Scientist: What is the target, and which part of it are we looking at?

Colleague: It is a putative 6-carboxy-5,6,7,8-tetrahydropterin synthase, QueD, from Pyrococcus abyssi. The site spans helices, strands and loops, mixing acidic and basic side chains with hydrophobic ones.

Scientist: The binder is an antibody Fv, with each chain numbered sequentially.

The target sequence is: MKRVVSIKRRIYWTKEFDSSHFLELEYESKCRRLHGHTYRVEVEIEGEPNEHGMIFDFNHLSELIKTLDHKVIVSEKWVRYEEGYVLIEKNDKLLKLPRSEVVVIDKPNVTAEYIAEWISERILENAGENVREIRVRVWEDPRSYAEITLTLKPQGS

The starting antibody is: VH: QVQLVESGGGVVQPGRSLRLSCTASGFTFSRYAMHWVRQAPAKGLEWVARISYDGSNKQYADSVKGRFTFSRDNSQDTLYLQLNSLRPEDTAVYYCAKVYYSGDWYFDYWGQGTMVTVSS VL: AIRMTQSPSSFSASTGDRVTITCRASQGISSYVAWYQQKSGKAPKFLIYAASTLQSGVPSRFSGSGSGTDFTLTINSLQSEDFATYYCQQYYSYPLTFGQGTRVEIT

Colleague: All the structures are computed, and each change in binding comes from how a structure prediction model rates that variant's interface, so nothing here is measured.

Scientist: The first step is heavy Arg31→Asn/Tyr53→Leu/Ser102→Phe/Trp105→Leu with light Tyr92→Gln. What do the original residues touch, and what happens?

Colleague: The model cannot place the starting antibody reliably, so they have no contacts to assign. The variant is just as unlikely to bind, by the model. Its placement is also uncertain, which leaves nothing to learn about individual side chains. The start remains the incumbent, our best design so far.

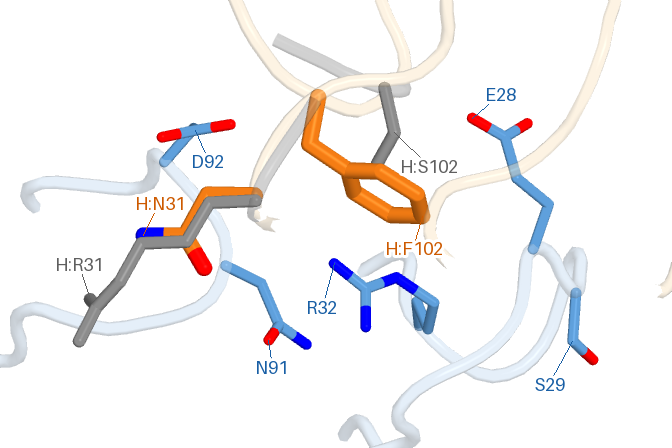
Heavy Ser102→Phe/Arg31→Asn, with the old binder laid onto the new pose, showing old side chains in gray, new ones in orange, and target Glu28, Ser29, Arg32, Asn91 and Asp92 in blue. Each close-up shows one of several predicted models, with close polar atoms joined by dashes; the text counts only contacts that most of the models share.

Scientist: What about heavy Arg31→Ser/Ala33→Arg/Arg50→Thr/Asp104→Thr with light Ala50→Lys?

Colleague: Again, the old residues have no dependable contacts. This variant is far more likely to bind, by the model, and becomes the incumbent. In CDR-H1, heavy Ser31 hydrogen-bonds to target Lys107 and Glu121, while heavy Arg33 forms a salt bridge with target Glu76 and a backbone hydrogen bond with target Asp106. The other three new residues make no consistent contact.

Shifting the arginine plausibly takes positive charge away from a lysine and offers it to a glutamate. With five simultaneous mutations, though, none can claim the credit.

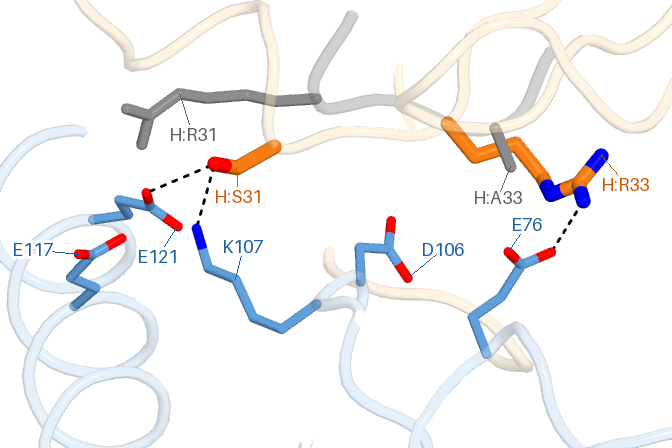
Heavy Arg31→Ser/Ala33→Arg with target Glu76, Asp106, Lys107, Glu117 and Glu121.

Scientist: How does heavy Thr28→Ser/Thr104→Glu fare?

Colleague: Heavy Thr28, in CDR-H1, rests against target Glu121, and heavy Thr104, in CDR-H3, has no regular partner. Predicted affinity is higher, so both mutations carry forward. Heavy Ser28 stays against that glutamate and adds a hydrogen bond, while heavy Glu104 just grazes target Arg99. Either the new bond or a loose charge attraction could help, apparently enough to offset lost packing between heavy Tyr101 and target Val103, and between heavy Ser102 and target Glu76.

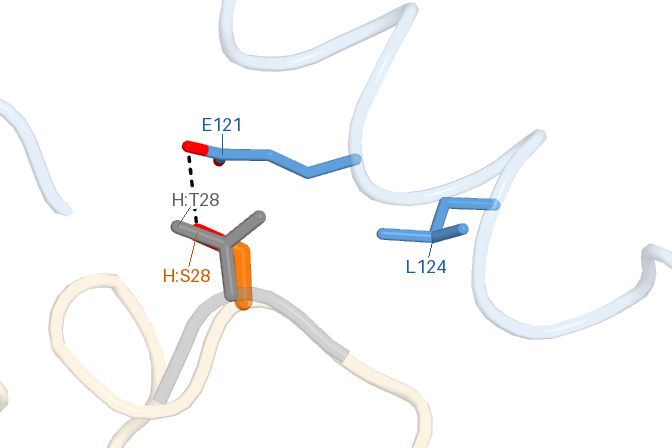
Heavy Thr28→Ser with target Glu121 and Leu124.

Scientist: And heavy Ser28→Thr/Ser30→Asp?

Colleague: Heavy Ser28 has that hydrogen bond to target Glu121, while nearby heavy Ser30 touches nothing consistently. Predicted affinity is about the same, and the incumbent stays. The threonine keeps the packing without the bond, and the aspartate finds no partner. That suggests the bond matters little.

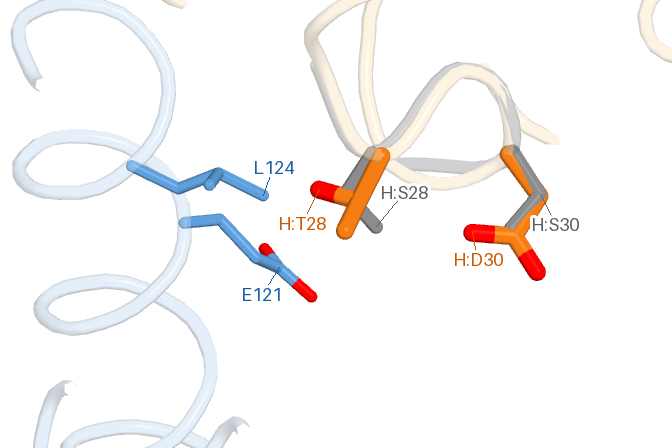
Heavy Ser28→Thr/Ser30→Asp with target Glu121 and Leu124.

Scientist: What comes of heavy Ser28→Thr/Tyr53→Trp?

Colleague: The serine bonds to target Glu121, and heavy Tyr53, in CDR-H2, lies against target Glu76, Lys77, Asp106 and Lys107. The variant is predicted to bind about as tightly and is not kept. Heavy Trp53 covers the same residues, reaches target Pro108 and hydrogen-bonds to target Glu76. Some packing appears elsewhere, but heavy positions 28 and 32 lose their hydrogen bonds to target Glu121. Either aromatic ring seems able to cover the carbon stretches of these charged side chains.

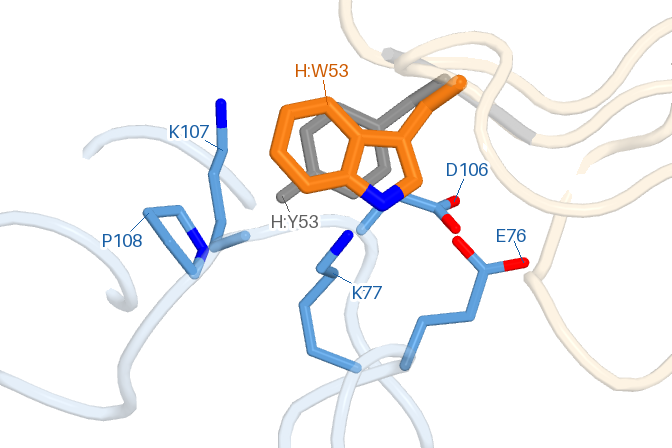
Heavy Tyr53→Trp with target Glu76, Lys77, Asp106, Lys107 and Pro108.

Scientist: What about heavy Ser28→Thr/Trp105→Ser?

Colleague: Heavy Ser28 again starts on target Glu121, and heavy Trp105, in CDR-H3, sits against target Tyr81 and Arg99. By the model, this variant is far less likely to bind, and it is dropped. The antibody no longer has a reliable placement. Since threonine at heavy 28 is tolerated in other variants, the missing tryptophan is the likelier cause. Its broad ring suits both a tyrosine and arginine's flat, charged end, and serine offers no comparable surface.

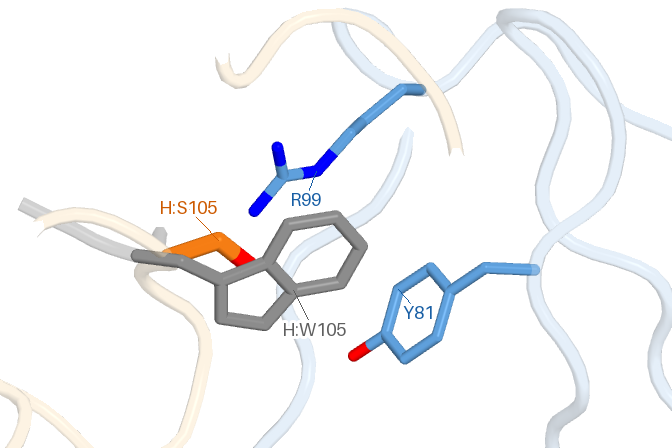
Heavy Trp105→Ser with target Tyr81 and Arg99.

Scientist: The next step is heavy Ser28→Thr/Ser56→Asp. What happens?

Colleague: Both serines make hydrogen bonds, heavy Ser28 to target Glu121 and heavy Ser56, in CDR-H2, to target Lys77. Predicted affinity is slightly higher, making this the incumbent. Heavy Thr28 retains only the packing, while heavy Asp56 forms a salt bridge with the lysine. Charge pairing may explain the edge, which could be small because it replaces an existing polar contact.

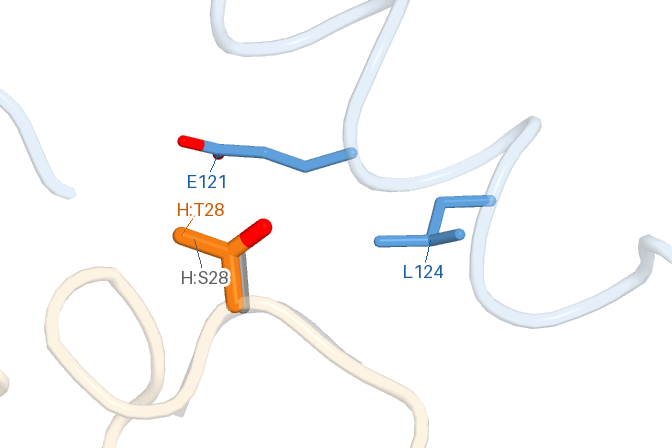
Heavy Ser28→Thr with target Glu121 and Leu124.

Scientist: And heavy Gly103→Asn with light Gln27→Lys?

Colleague: Heavy Gly103, in CDR-H3, hydrogen-bonds through its backbone to target Arg99, and light Gln27, in CDR-L1, brushes target Glu83. Predicted affinity hardly moves, so neither mutation is adopted here. Heavy Asn103 keeps the backbone bond, nestles against target Tyr81 and Val104, and bonds to the backbone of target Val102. Light Lys27 forms a salt bridge with target Glu83. Heavy Tyr100 and Tyr101 also gain contacts, but heavy Ser102 loses a backbone bond to target Asp106. That loss, or the cost of stripping water from polar groups, may cancel the gains.

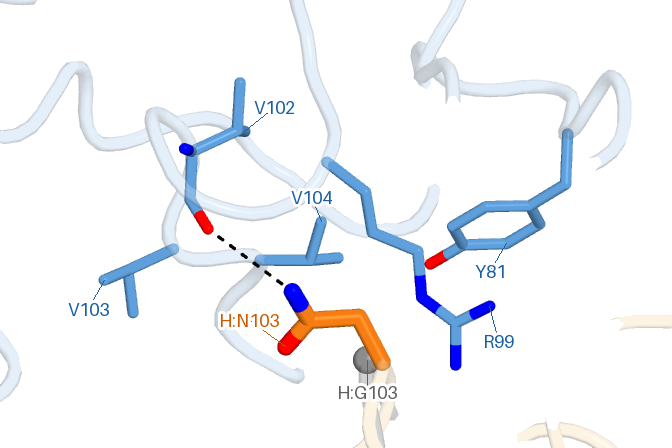
Heavy Gly103→Asn with target Tyr81, Arg99, Val102, Val103 and Val104.

Scientist: How does heavy Tyr53→Ser/Asp56→Ser do?

Colleague: The tyrosine covers target Glu76, Lys77, Asp106 and Lys107, and the aspartate pairs with target Lys77. The variant is predicted to bind far more weakly, so the incumbent stands. Heavy Ser53 hydrogen-bonds to target Glu76, but the ring's packing is gone. Heavy Ser56 has no stable contact, and heavy Tyr32 loses its bond to target Glu125. Probably a small polar residue cannot replace the aromatic surface, though the lost salt bridge may contribute.

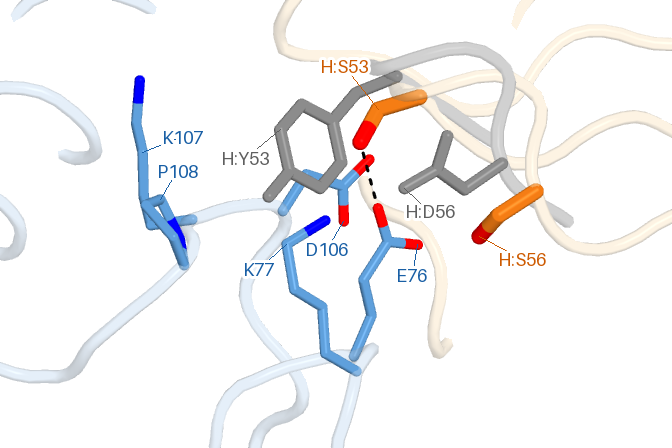
Heavy Tyr53→Ser/Asp56→Ser with target Glu76, Lys77, Asp106, Lys107 and Pro108.

Scientist: What about heavy Asp56→Ser/Tyr106→His?

Colleague: Heavy Asp56 has its salt bridge, while heavy Tyr106, in CDR-H3, makes no lasting target contact. The model finds this variant about as likely to bind, and it is set aside. Heavy Ser56 hydrogen-bonds to target Lys77, heavy His106 finds no partner, and heavy Arg33 regains a backbone bond to target Asp106. Serine seems tolerable at heavy 56, which points to the missing ring as the previous step's main problem.

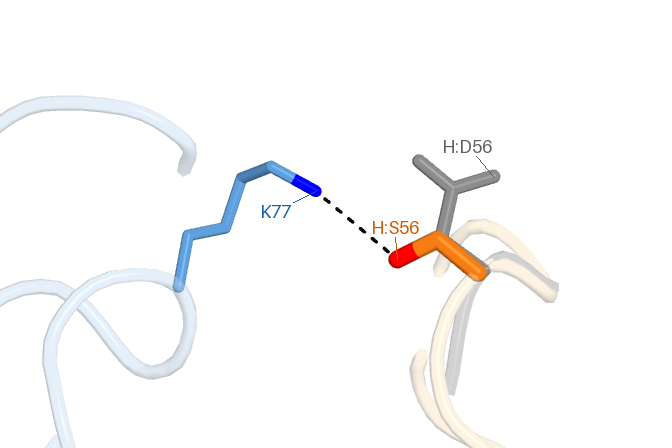
Heavy Asp56→Ser with target Lys77.

Scientist: And heavy Asp56→Ser/Tyr106→Phe?

Colleague: As before, the aspartate pairs with target Lys77 and the tyrosine has no regular target partner. This time predicted affinity is lower, and the incumbent stays. Heavy Ser56 again hydrogen-bonds to the lysine, and heavy Phe106 makes no consistent contact. The contacts do not explain why this differs from the histidine variant.

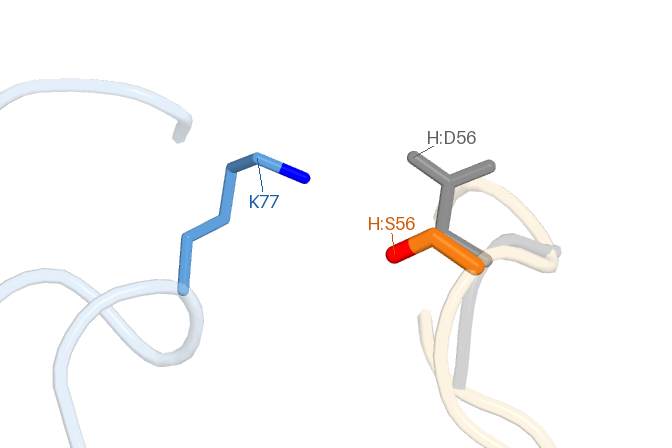
Target Lys77 beside heavy Asp56→Ser.

Scientist: What comes of heavy Asp56→Ser/Gly103→Asp?

Colleague: The old residues supply the salt bridge to target Lys77 and the backbone bond to target Arg99. Predicted affinity is essentially unchanged, and the pair is not kept. Heavy Ser56 only skims the lysine. Heavy Asp103 preserves the backbone bond, lies against target Tyr81 and Val104, and bonds to that valine's backbone. Heavy Tyr100 gains hydrogen bonds, while heavy Ser102 again loses its backbone bond to target Asp106. As with asparagine, a side chain at heavy 103 appears to trade one interaction for others.

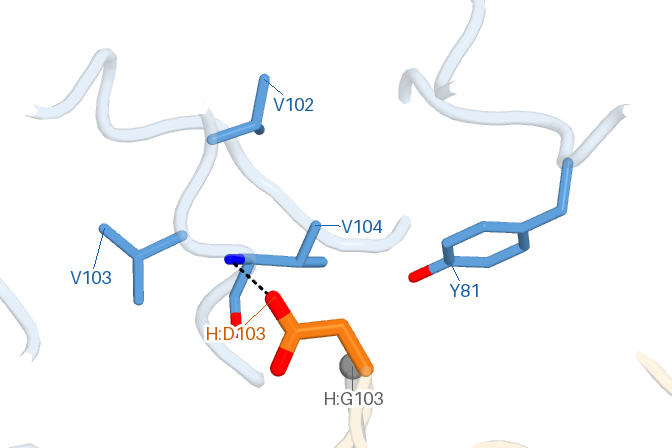
Heavy Gly103→Asp with target Tyr81, Val102, Val103 and Val104.

Scientist: How about heavy Asn57→Lys/Tyr100→Trp with light Gln27→Lys?

Colleague: Heavy Asn57, in CDR-H2, has no steady partner. Heavy Tyr100, in CDR-H3, leans on target Arg122 and Glu125, with a backbone bond to the arginine, and light Gln27 grazes target Glu83. This variant is predicted to bind more tightly and becomes the incumbent.

Heavy Lys57 forms a salt bridge with target Glu76 and hydrogen-bonds to the backbones of target Glu76 and Val79. Heavy Trp100 keeps the backbone bond, hydrogen-bonds to target Glu125, and spreads across target Leu64, Thr67, Trp118 and Arg122. Its larger ring plausibly suits this partly hydrophobic helical surface. Light Lys27 pairs with target Glu83, but it also does so in an earlier variant with no net gain. The heavy mutations are therefore the likelier contributors, though neither is isolated.

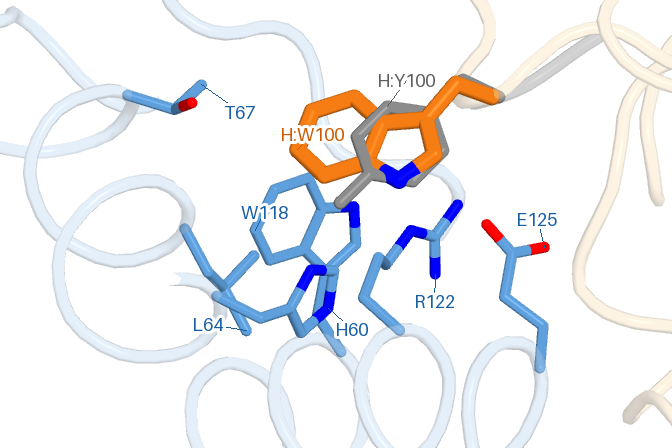
Heavy Tyr100→Trp with target His60, Leu64, Thr67, Trp118, Arg122 and Glu125.

Scientist: What happens with heavy Ser52→His?

Colleague: Heavy Ser52, in CDR-H2, only just reaches target Glu76. The mutation lowers predicted affinity and is dropped. Heavy His52 presses against that glutamate and hydrogen-bonds to it, but heavy Lys57 loses its packing there and its bond to the glutamate's backbone. The bulkier ring probably displaces a better partner. New contacts from heavy Gln1 to target Glu129 and Gln155 do not compensate, nor does separating the like charges of heavy Asp54 and target Glu76.

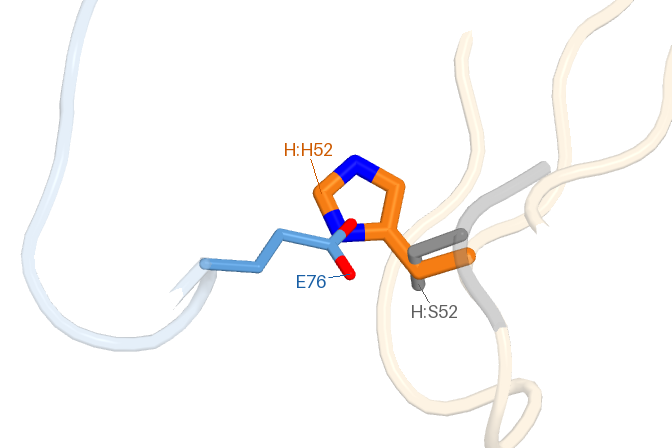
Heavy Ser52→His with target Glu76.

Scientist: Which design is best overall?

Colleague: The one carrying heavy Arg31→Ser/Ala33→Arg/Arg50→Thr/Ser56→Asp/Asn57→Lys/Tyr100→Trp/Asp104→Glu and light Gln27→Lys/Ala50→Lys. By the model, it is far more likely to bind than the start, and its interface is confidently predicted.

Its sequence is: VH: QVQLVESGGGVVQPGRSLRLSCTASGFTFSSYRMHWVRQAPAKGLEWVATISYDGDKKQYADSVKGRFTFSRDNSQDTLYLQLNSLRPEDTAVYYCAKVWYSGEWYFDYWGQGTMVTVSS VL: AIRMTQSPSSFSASTGDRVTITCRASKGISSYVAWYQQKSGKAPKFLIYKASTLQSGVPSRFSGSGSGTDFTLTINSLQSEDFATYYCQQYYSYPLTFGQGTRVEIT

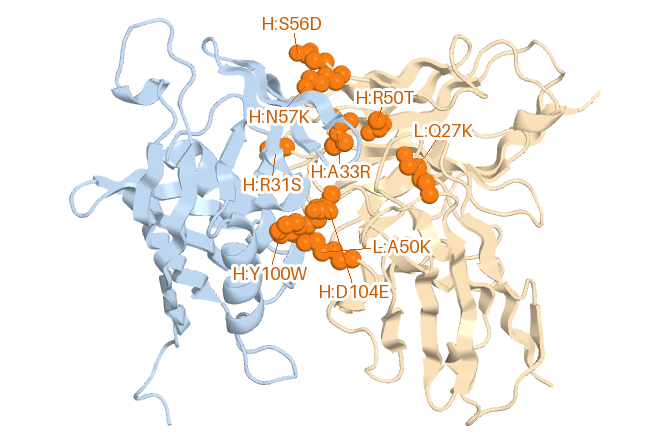
The whole final complex, with the target in pale blue, the binder in pale orange, and side chains that differ from the start as orange spheres.

Scientist: So what does this target want from a binder?

Colleague: The predictions favor large aromatics at three heavy positions: tyrosine or tryptophan at 53 over target Glu76, Lys77, Asp106 and Lys107, tryptophan at 100 against the helices around target Trp118, and tryptophan at 105 against target Tyr81 and Arg99.

Around those, they favor complementary charges, although these mutations arrive in groups. Heavy Arg33 and Lys57 meet target Glu76, heavy Asp56 joins the original Asp54 at target Lys77, and the original heavy Lys98 meets target Glu125. A small polar residue at heavy 31 links target Lys107 and Glu121, while light Tyr32, Tyr91 and Tyr92 help hold target Arg99.

The predictions argue against shrinking heavy 53 or 105 to serine, crowding heavy 52 with histidine, or combining heavy Phe106 with Ser56. They also show no clear reward for extra contacts at heavy 103, where an existing bond is lost in exchange.